Student: The target is a putative YlxM/p13-like helix-turn-helix protein from Selenomonas: MNQKSKDARSQLKRATRREFERLVYEAMLTPMQEHIIRLHIVKDVSVPIIAMRMALSETTVRNNLAAIYDKVAKI

The starting binder is an antibody Fv: VH: EVQLVQSGAEVKKPGASVKVSCKASGYTFTLFSIYWVRQAPGQGLEWIGEIYAGSGNKNFNEKFKSRATLTVDTSTSTAYLELSSLRSEDTAVYYCARNPHFDYWGQGTLVTVSS VL: DIQMTQSPSSLSASVGDRVTITCKASQNIDIYVAWFQQKPGKAPKGLIRSANILLSGVPSRFSGSGSGTDFTLTISSLQPEDFATYYCQQGLFMPLTFGQGTKVEIK

A model of the two together, with the target as the first chain:
């Protein structure tokens, strides 16, 4: 994960509820991506568990997390 | 104003490939995903997949994954759907749409697959 | 795949009527439903996202509600331009899936 993505993840983790909702809205996340990021960042659910709950591969979850962080970094 | 303009209608034989283009204007292309949806005559809507123009991240309907290729050209703000090994049941209008929320749709591209 | 089942498949209504269309998901999709309008020969047009959020430029006579598996689109006072086919769509699980459509016709 590159430095811009690490910074975006950090920003999401430290965000207030209002700021998190603003970031999710402004990042133009898909519904699936929104659900993934809420599980992962807000609920602290691991990638394997997210994959199981959403019927996705772990690779698909990780790829969508990378896209989410790229979207957030471009705000 | 946001616009998505698609390439013109195509007639193909079974086994051929088709490549539909979707040119975006009026917004920063690399901030959004492009969804591809098709509609067979007289039928409902079917999701093919999506591509995030910022990184090339793709998500596919597994039904199409082996035959569909999604690409973007950021220099021309254009997304492409290529569907190979065409069959008669692939006859449909193919749409691109901007995510999030499917707020803007292309006009559709009729692809007819017949012997 | 998540099945999205709309009711009714078609309906006849008059200008001014309240129209209600329902959509049932085969499993819990939280709030991740969208509604679309499509007129013959035209691309679909987005109406509602996330169950109840109107898209920009959509008239306030359109509203959505629901969560979990049961969702509703309501048109409070049907207008001549609202005669169309309406689709629900779930966005949570791959593949994204649409309902079969509800055709709203003039009575």
């Amino acid at each position: 994960m590159n430095q811009k993505s690490k910074d975006a993840r950090s920003q999401l983790k430290r965000a207030t509820r209002r700021e998190f909702e603003r970031l999710v809205y402004e990042a133009m996340l898909t519904p699936m991506q929104e659900h993934i990021i809420r599980l992962h960042i807000v609920k602290d659910v691991s990638v394997p568990i997210i994959a199981m709950r959403m019927a996705l591969s772990e690779t698909t979850v990780r790829n969508n997390l990378a896209a989410i962080y790229d979207k957030v970094a471009k705000i | 104003e946001v616009q998505l303009v698609q390439s013109g209608a195509e007639v193909k034989k079974p086994g051929a490939s088709v490549k539909v283009s979707c040119k975006a204007s009026g917004y920063t292309f690399t901030l959004f995903s492009i969804y591809w949806v098709r509609q067979a005559p007289g039928q409902g809507l079917e999701w093919i997949g999506e591509i995030y123009a910022g990184s090339g991240n793709k998500n596919f309907n597994e039904k199409f994954k082996s035959r569909a290729t999604l690409t973007v050209d950021t220099s021309t703000s254009t997304a492409y759907l290529e569907l190979s090994s065409l069959r008669s049941e692939d006859t449909a209008v193919y749409y691109c749409a901007r995510n999030p929320h499917f707020d803007y749709w292309g006009q559709g591209t009729l692809v007819t697959v017949s012997s | 795949d998540i099945q999205m089942t709309q009711s009714p498949s078609s309906l006849s209504a008059s200008v001014g009527d309240r129209v209600t269309i329902t959509c049932k998901a085969s499993q819990n999709i939280d709030i991740y439903v969208a509604w679309f309008q499509q007129k013959p020969g035209k691309a679909p047009k987005g109406l509602i996202r996330s169950a109840n959020i109107l898209l920009s430029g959509v008239p306030s006579r359109f509203s959505g509600s629901g969560s979990g598996t049961d969702f509703t689109l309501t048109i409070s006072s049907l207008q001549p331009e609202d005669f169309a086919t309406y689709y629900c769509q779930q966005g949570l699980f791959m593949p994204l899936t649409f309902g079969q459509g509800t055709k709203v016709e003039i009575k």

Where do they meet?

Tutor: Every structure and outcome here is predicted, not measured. Numbering is sequential along each chain. The heavy chain (HC) meets target Met28 and a helical stretch from Asn63 to Lys74. The light chain (LC) covers target Pro31, Met32, His35, Met54 and Leu56.

Student: The first trial changes HC Pro100, which rests on target Met28, to Phe. Is it worth keeping?

Tutor: No, predicted binding declines. Phe reaches target Tyr25 as well as Met28, but LC Gly91 loses its backbone hydrogen bond to target Met32. The bulky ring may displace the light chain.

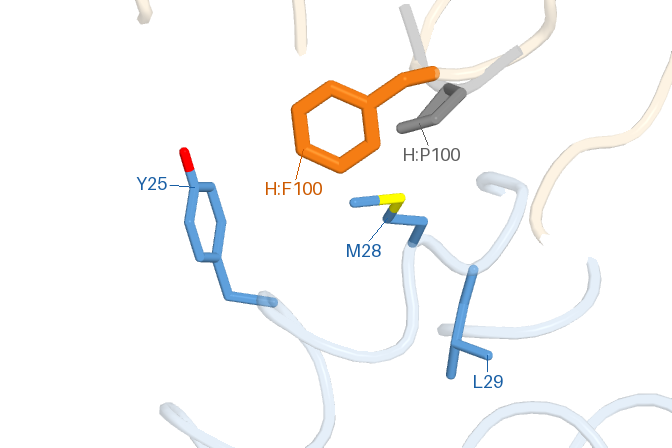
HC Pro100 to Phe beside target Tyr25, Met28 and Leu29, with the old side chain gray, the new orange and target residues blue. Throughout, dashed lines are the polar contacts of just the one model drawn; some don't hold up in repeat predictions, and the text doesn't count them.

Student: Should HC Pro100 to Tyr with LC Tyr32 to Lys raise affinity? Tyr32 contacts target Pro31 and His35.

Tutor: No, a large decrease is expected. No reliable pose emerges, so contacts cannot tell us which mutation is responsible.

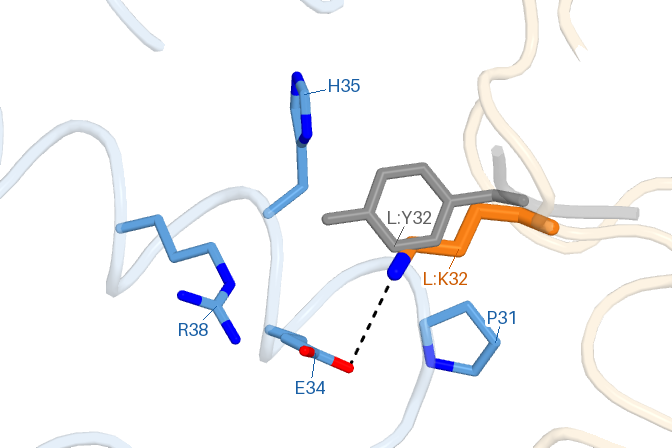
LC Tyr32 to Lys near target Pro31, Glu34, His35 and Arg38.

Student: HC Leu31 touches target Lys74, while HC Tyr52 lies against target Ala67, Asp70 and Lys71, hydrogen-bonding to Asp70. Where does Leu31 to Thr with Tyr52 to His stand?

Tutor: Behind the incumbent, our best design so far, in predicted binding. Both new residues only graze target Lys71, and HC Asn57 and Asn59 lose their hydrogen bonds to target Asn64. The smaller side chains probably support this helix less well.

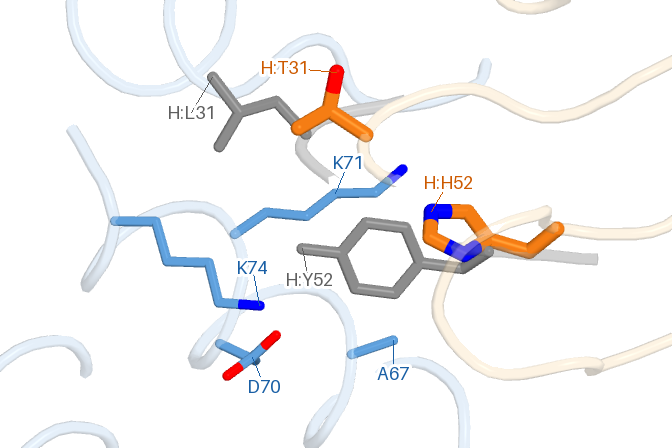
HC Leu31 to Thr and Tyr52 to His near target Ala67, Asp70, Lys71 and Lys74.

Student: HC Gly54 skims target Asp70 and Lys74, and LC Phe93 leans on target Met54. Is Gly54 to Ala with Phe93 to Pro worth adopting?

Tutor: No, modelled binding falls sharply, leaving no dependable pose. Either mutation could restrict its loop's backbone, but that is conjecture.

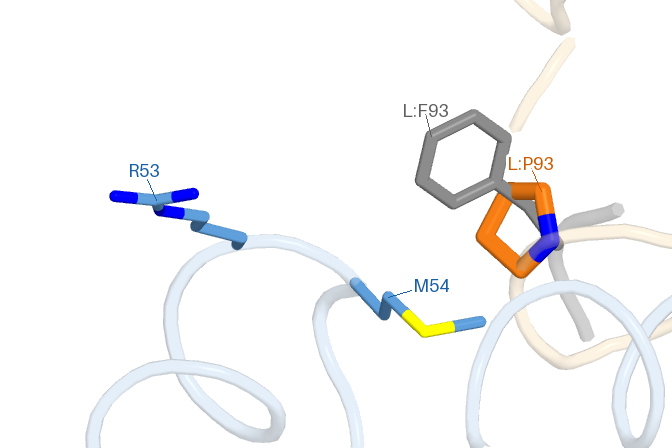
LC Phe93 to Pro beside target Arg53 and Met54.

Student: Would LC Ile31 to Val with LC Gly91 to Ile increase affinity? Ile31 has no steady contact, and Gly91 makes that backbone bond to target Met32.

Tutor: No, a large drop is expected, and the binder's placement becomes uncertain. A branched residue may fit poorly at 91, though the pair doesn't isolate it.

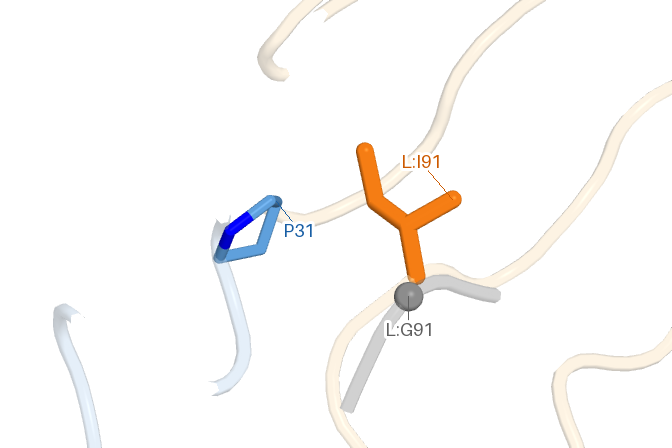
LC Gly91 to Ile beside target Pro31.

Student: Where does HC Leu31 to Arg stand, replacing the leucine against target Lys74?

Tutor: Far ahead in predicted binding, and it becomes the incumbent. Arg hydrogen-bonds to the backbone of target Glu26. Its long, positive side chain probably suits an exposed carbonyl near the helix end.

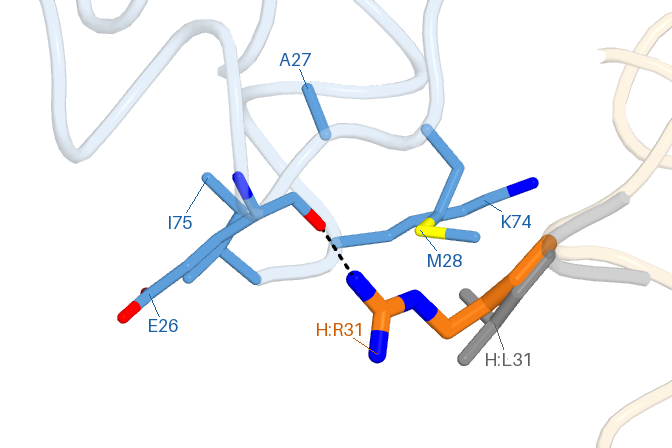
HC Leu31 to Arg near target Glu26, Met28 and Lys74.

Student: HC Ser55 brushes target Asp70, and HC Phe102 has no stable target contact. Is Ser55 to Asn with Phe102 to Glu worth keeping?

Tutor: Yes, predicted binding improves, and both carry forward. Asn55 lightly touches target Ala66, Ala67 and Asp70, and HC Asn57 settles against target Asn63. Glu102 makes no steady contact either, so the contacts explain little of the gain.

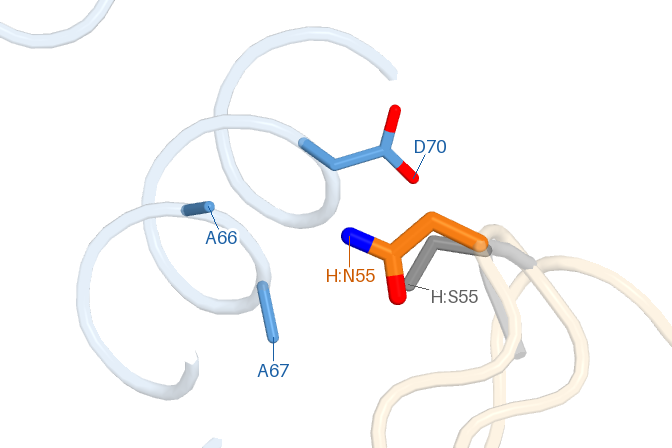
HC Ser55 to Asn beside target Ala66, Ala67 and Asp70.

Student: Should LC Asp30 to Tyr with LC Gly91 to Gln raise affinity? Asp30 just reaches target His35, and Gly91 bonds to target Met32.

Tutor: Yes, an increase is expected, and both join the incumbent. Tyr30 packs against target His35, while Gln91 keeps the backbone bond and adds contact with target Pro31. Either may help by burying more surface. Position 91 evidently has room for a side chain.

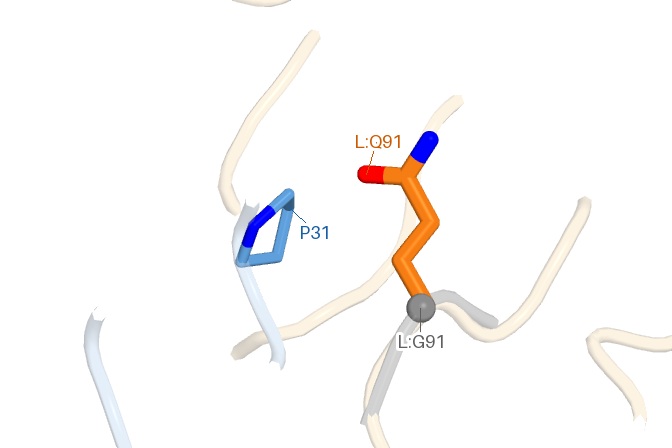
LC Gly91 to Gln beside target Pro31.

Student: How does HC Arg31 to Glu with HC Tyr52 to Arg compare? The old residues hydrogen-bond to target Glu26 and Asp70, respectively.

Tutor: It is predicted far behind, without a trustworthy pose. Glu cannot donate arginine's hydrogen bond, and Arg lacks tyrosine's ring, so either could contribute.

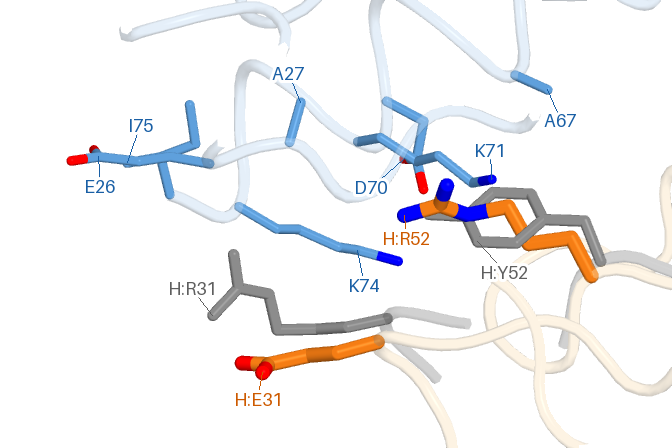
HC Arg31 to Glu and Tyr52 to Arg, overlaid on the earlier design's pose, near target Glu26, Asp70, Lys71 and Lys74.

Student: HC Ser33 grazes target Thr30 and Lys71, and LC Met94 sits against target Met32 and Leu56. Is Ser33 to Asp with Met94 to Leu worth adopting?

Tutor: Yes, computed binding improves, and both stay. Asp33 packs against target Thr30 and forms a salt bridge with Lys71, while Leu94 preserves the hydrophobic contacts. Charge pairing is a plausible reason, though leucine's share cannot be separated.

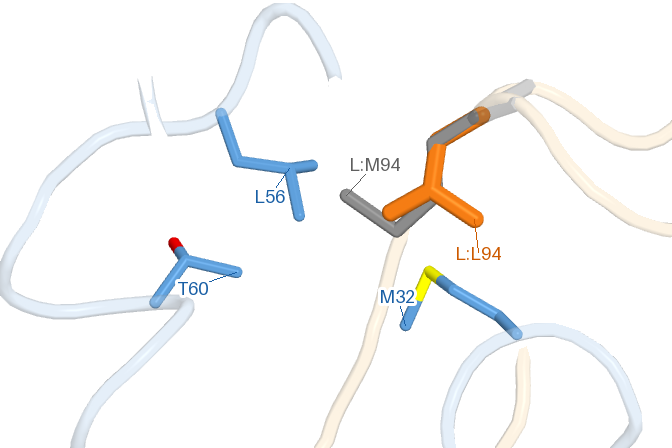
LC Met94 to Leu near target Met32, Leu56 and Thr60.

Student: HC Thr30 hydrogen-bonds through its backbone to target Lys74. Would Thr30 to His increase affinity?

Tutor: No real change is expected, so Thr stays. His lies against target Lys74, and the backbone of HC Gly54 now bonds to that lysine, apparently an even trade.

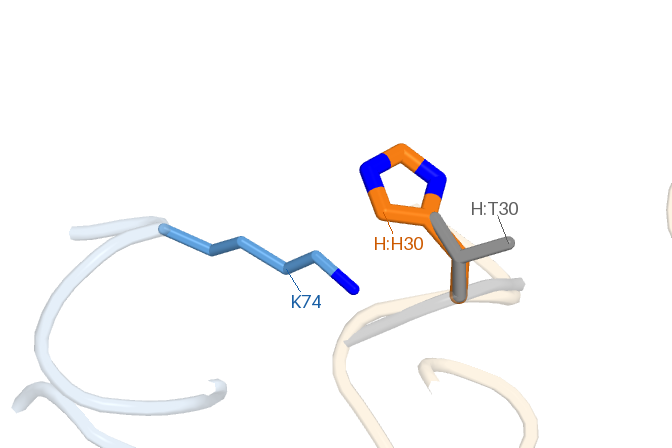
HC Thr30 to His beside target Lys74.

Student: Where does HC Asn55 to Lys with HC Asn57 to Thr stand? Asn55 skims the helix, while Asn57 touches target Asn63 and Ala67 and hydrogen-bonds to Asn64.

Tutor: Level in predicted binding, so neither is kept. Lys55 rests on target Asp70, Thr57 retains the packing without the hydrogen bond, and HC Arg31 loses a contact it has with target Lys74 in the incumbent. Gains and losses may cancel.

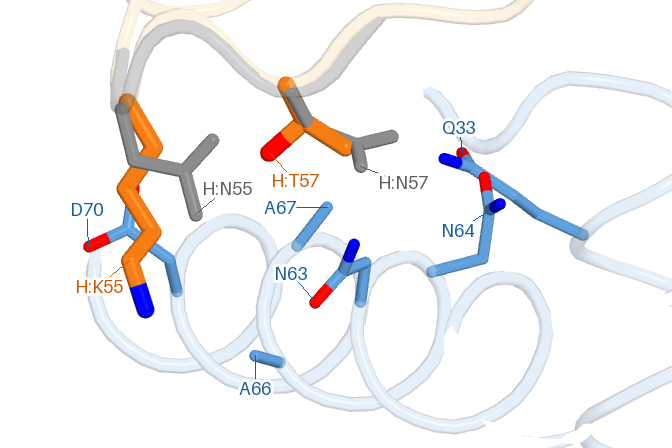
HC Asn55 to Lys and Asn57 to Thr near target Asn63, Asn64, Ala67 and Asp70.

Student: LC Tyr32 touches target Pro31 and His35, now also hydrogen-bonding to His35, and LC Phe93 meets target Met54. Is Tyr32 to Leu with Phe93 to Tyr worth keeping?

Tutor: Not especially; predicted binding hardly changes, and the incumbent stays. Both positions keep their packing, while that hydrogen bond and HC Arg31's contact with target Lys74 disappear. Packing may matter more here than the bond.

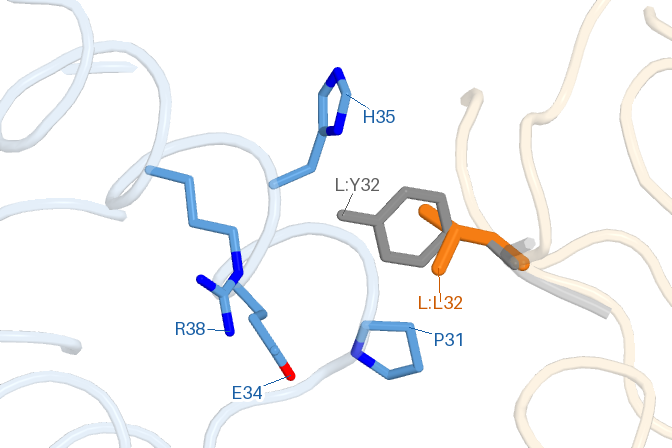
LC Tyr32 to Leu near target Pro31, Glu34, His35 and Arg38.

Student: Should HC Tyr52 to Leu with HC Pro100 to Glu raise affinity? Tyr52 still spans target Ala67, Asp70 and Lys71, and Pro100 touches target Met28 and Leu29.

Tutor: No, a decrease is expected. Glu100 contacts target Met28 and Thr30 and forms a salt bridge with Lys71. Leu52 keeps target Ala67 and Lys71 but loses Asp70. The bridge may add little, since HC Asp33 already pairs with that lysine.

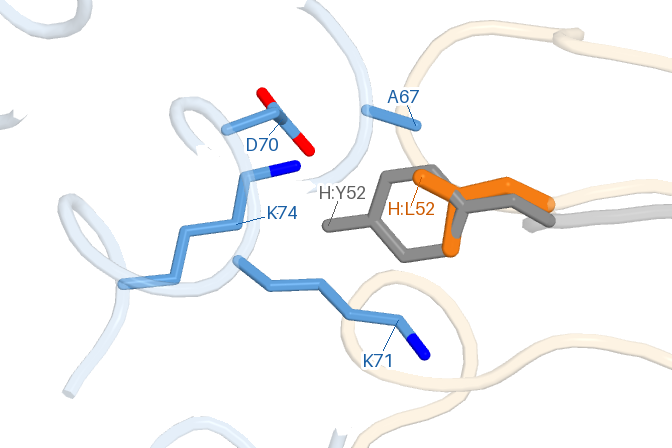
HC Tyr52 to Leu near target Ala67, Asp70, Lys71 and Lys74.

Student: How does HC Tyr52 to Leu compare when paired with LC Tyr32 to Phe? These tyrosines hydrogen-bond to target Asp70 and His35, respectively.

Tutor: It trails the incumbent in predicted binding. Much of the packing survives, but both bonds go. Because losing the His35 bond is tolerated in the LC Leu32 variant, HC Tyr52 seems the costlier loss.

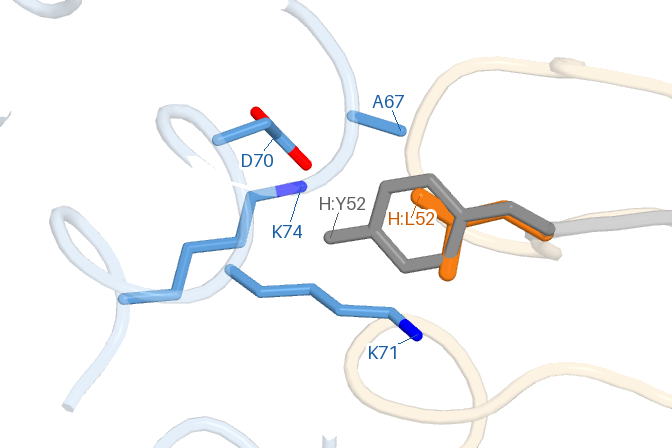
HC Tyr52 to Leu beside target Ala67, Asp70, Lys71 and Lys74.

Student: Is HC Tyr52 to Asp with HC Asn55 to Asp worth adopting? Tyr52 bonds to target Asp70, which Asn55 brushes.

Tutor: No, modelled binding declines. Asp52 scarcely reaches target Ala67 and Lys71, while Asp55 touches Ala67 and sits close to the negative Asp70. Lost packing and charge repulsion probably both contribute.

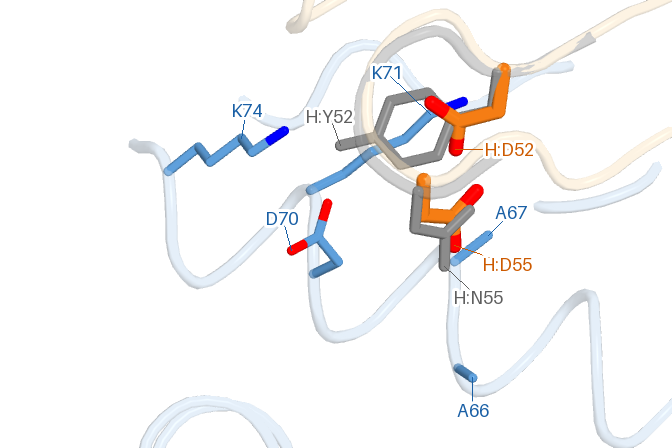
HC Tyr52 to Asp and Asn55 to Asp near target Ala67, Asp70 and Lys71.

Student: Would HC Arg31 to Asp with HC Tyr52 to Glu increase affinity? Arg31 engages target Glu26 and Lys74, and Tyr52 covers the patch around target Asp70.

Tutor: No, a large decrease is expected. Glu52 gains a hydrogen bond to target Gln33 and a salt bridge with Lys71, and HC Asn55 bonds to target Asp70. But Asp31 merely grazes target Met28, and packing on target Thr30 and Asn63 is lost. The new polar contacts apparently cannot compensate.

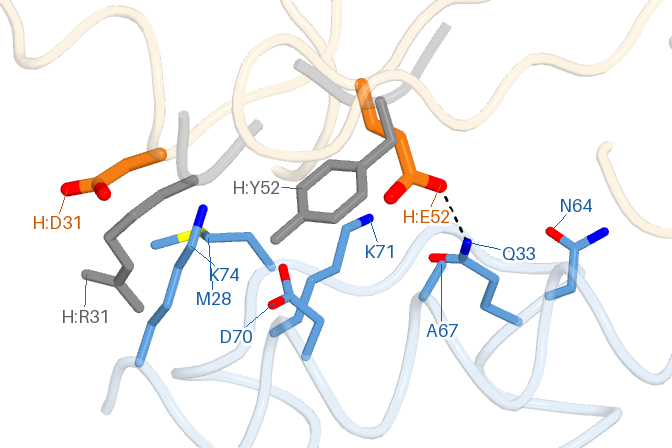
HC Arg31 to Asp and Tyr52 to Glu near target Met28, Gln33, Asp70 and Lys71.

Student: Starting from those same incumbent contacts, where does HC Arg31 to Ile with HC Tyr52 to Arg stand?

Tutor: Far behind in predicted binding, with no convincing pose. Isoleucine's side chain cannot hydrogen-bond, and Arg52 might be repelled by target Lys71, but neither effect is isolated.

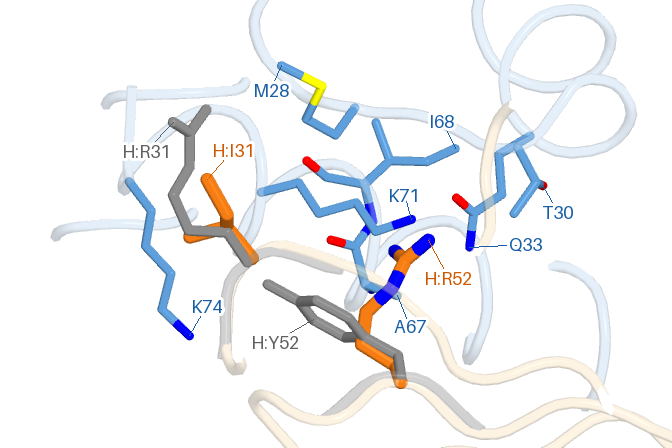
HC Arg31 to Ile and Tyr52 to Arg, overlaid on the earlier design's pose, near target Met28, Ala67, Lys71 and Lys74.

Student: Which design is best overall?

Tutor: The one carrying HC Leu31 to Arg, Ser33 to Asp, Ser55 to Asn and Phe102 to Glu, with LC Asp30 to Tyr, Gly91 to Gln and Met94 to Leu. Its interface is confidently modelled, and its predicted binding is far better than the start's: VH: EVQLVQSGAEVKKPGASVKVSCKASGYTFTRFDIYWVRQAPGQGLEWIGEIYAGNGNKNFNEKFKSRATLTVDTSTSTAYLELSSLRSEDTAVYYCARNPHEDYWGQGTLVTVSS VL: DIQMTQSPSSLSASVGDRVTITCKASQNIYIYVAWFQQKPGKAPKGLIRSANILLSGVPSRFSGSGSGTDFTLTISSLQPEDFATYYCQQQLFLPLTFGQGTKVEIK

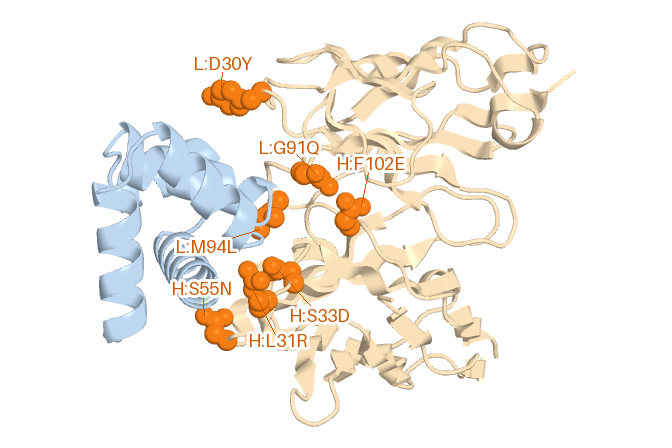
The final complex, with the target pale blue, the binder pale orange and side chains that differ from the start as orange spheres.

Student: So what does this target want from a binder?

Tutor: On the HC, the predictions favor Arg31 reaching the backbone of target Glu26, the only gain traced to a single mutation. They also favor Tyr52's ring and hydroxyl at target Asp70, acidic Asp33 opposite target Lys71, and compact Pro100 on target Met28. HC Asn57 and Asn59 supply polar partners for target Asn64.

On the LC, they favor packing around target Pro31 and His35 from Tyr30, Tyr32, Gln91 and Leu92, an intact backbone bond from 91 to target Met32, and aromatic or hydrophobic residues at 93 and 94 against target Met54, Met32 and Leu56.

They argue against large rings at HC 100 and against replacing HC Tyr52, although that change always comes paired with another. Paired trials also cast doubt on an acid at HC 55, Ile at LC 91 and Pro at LC 93, and on trading established contacts for an extra salt bridge.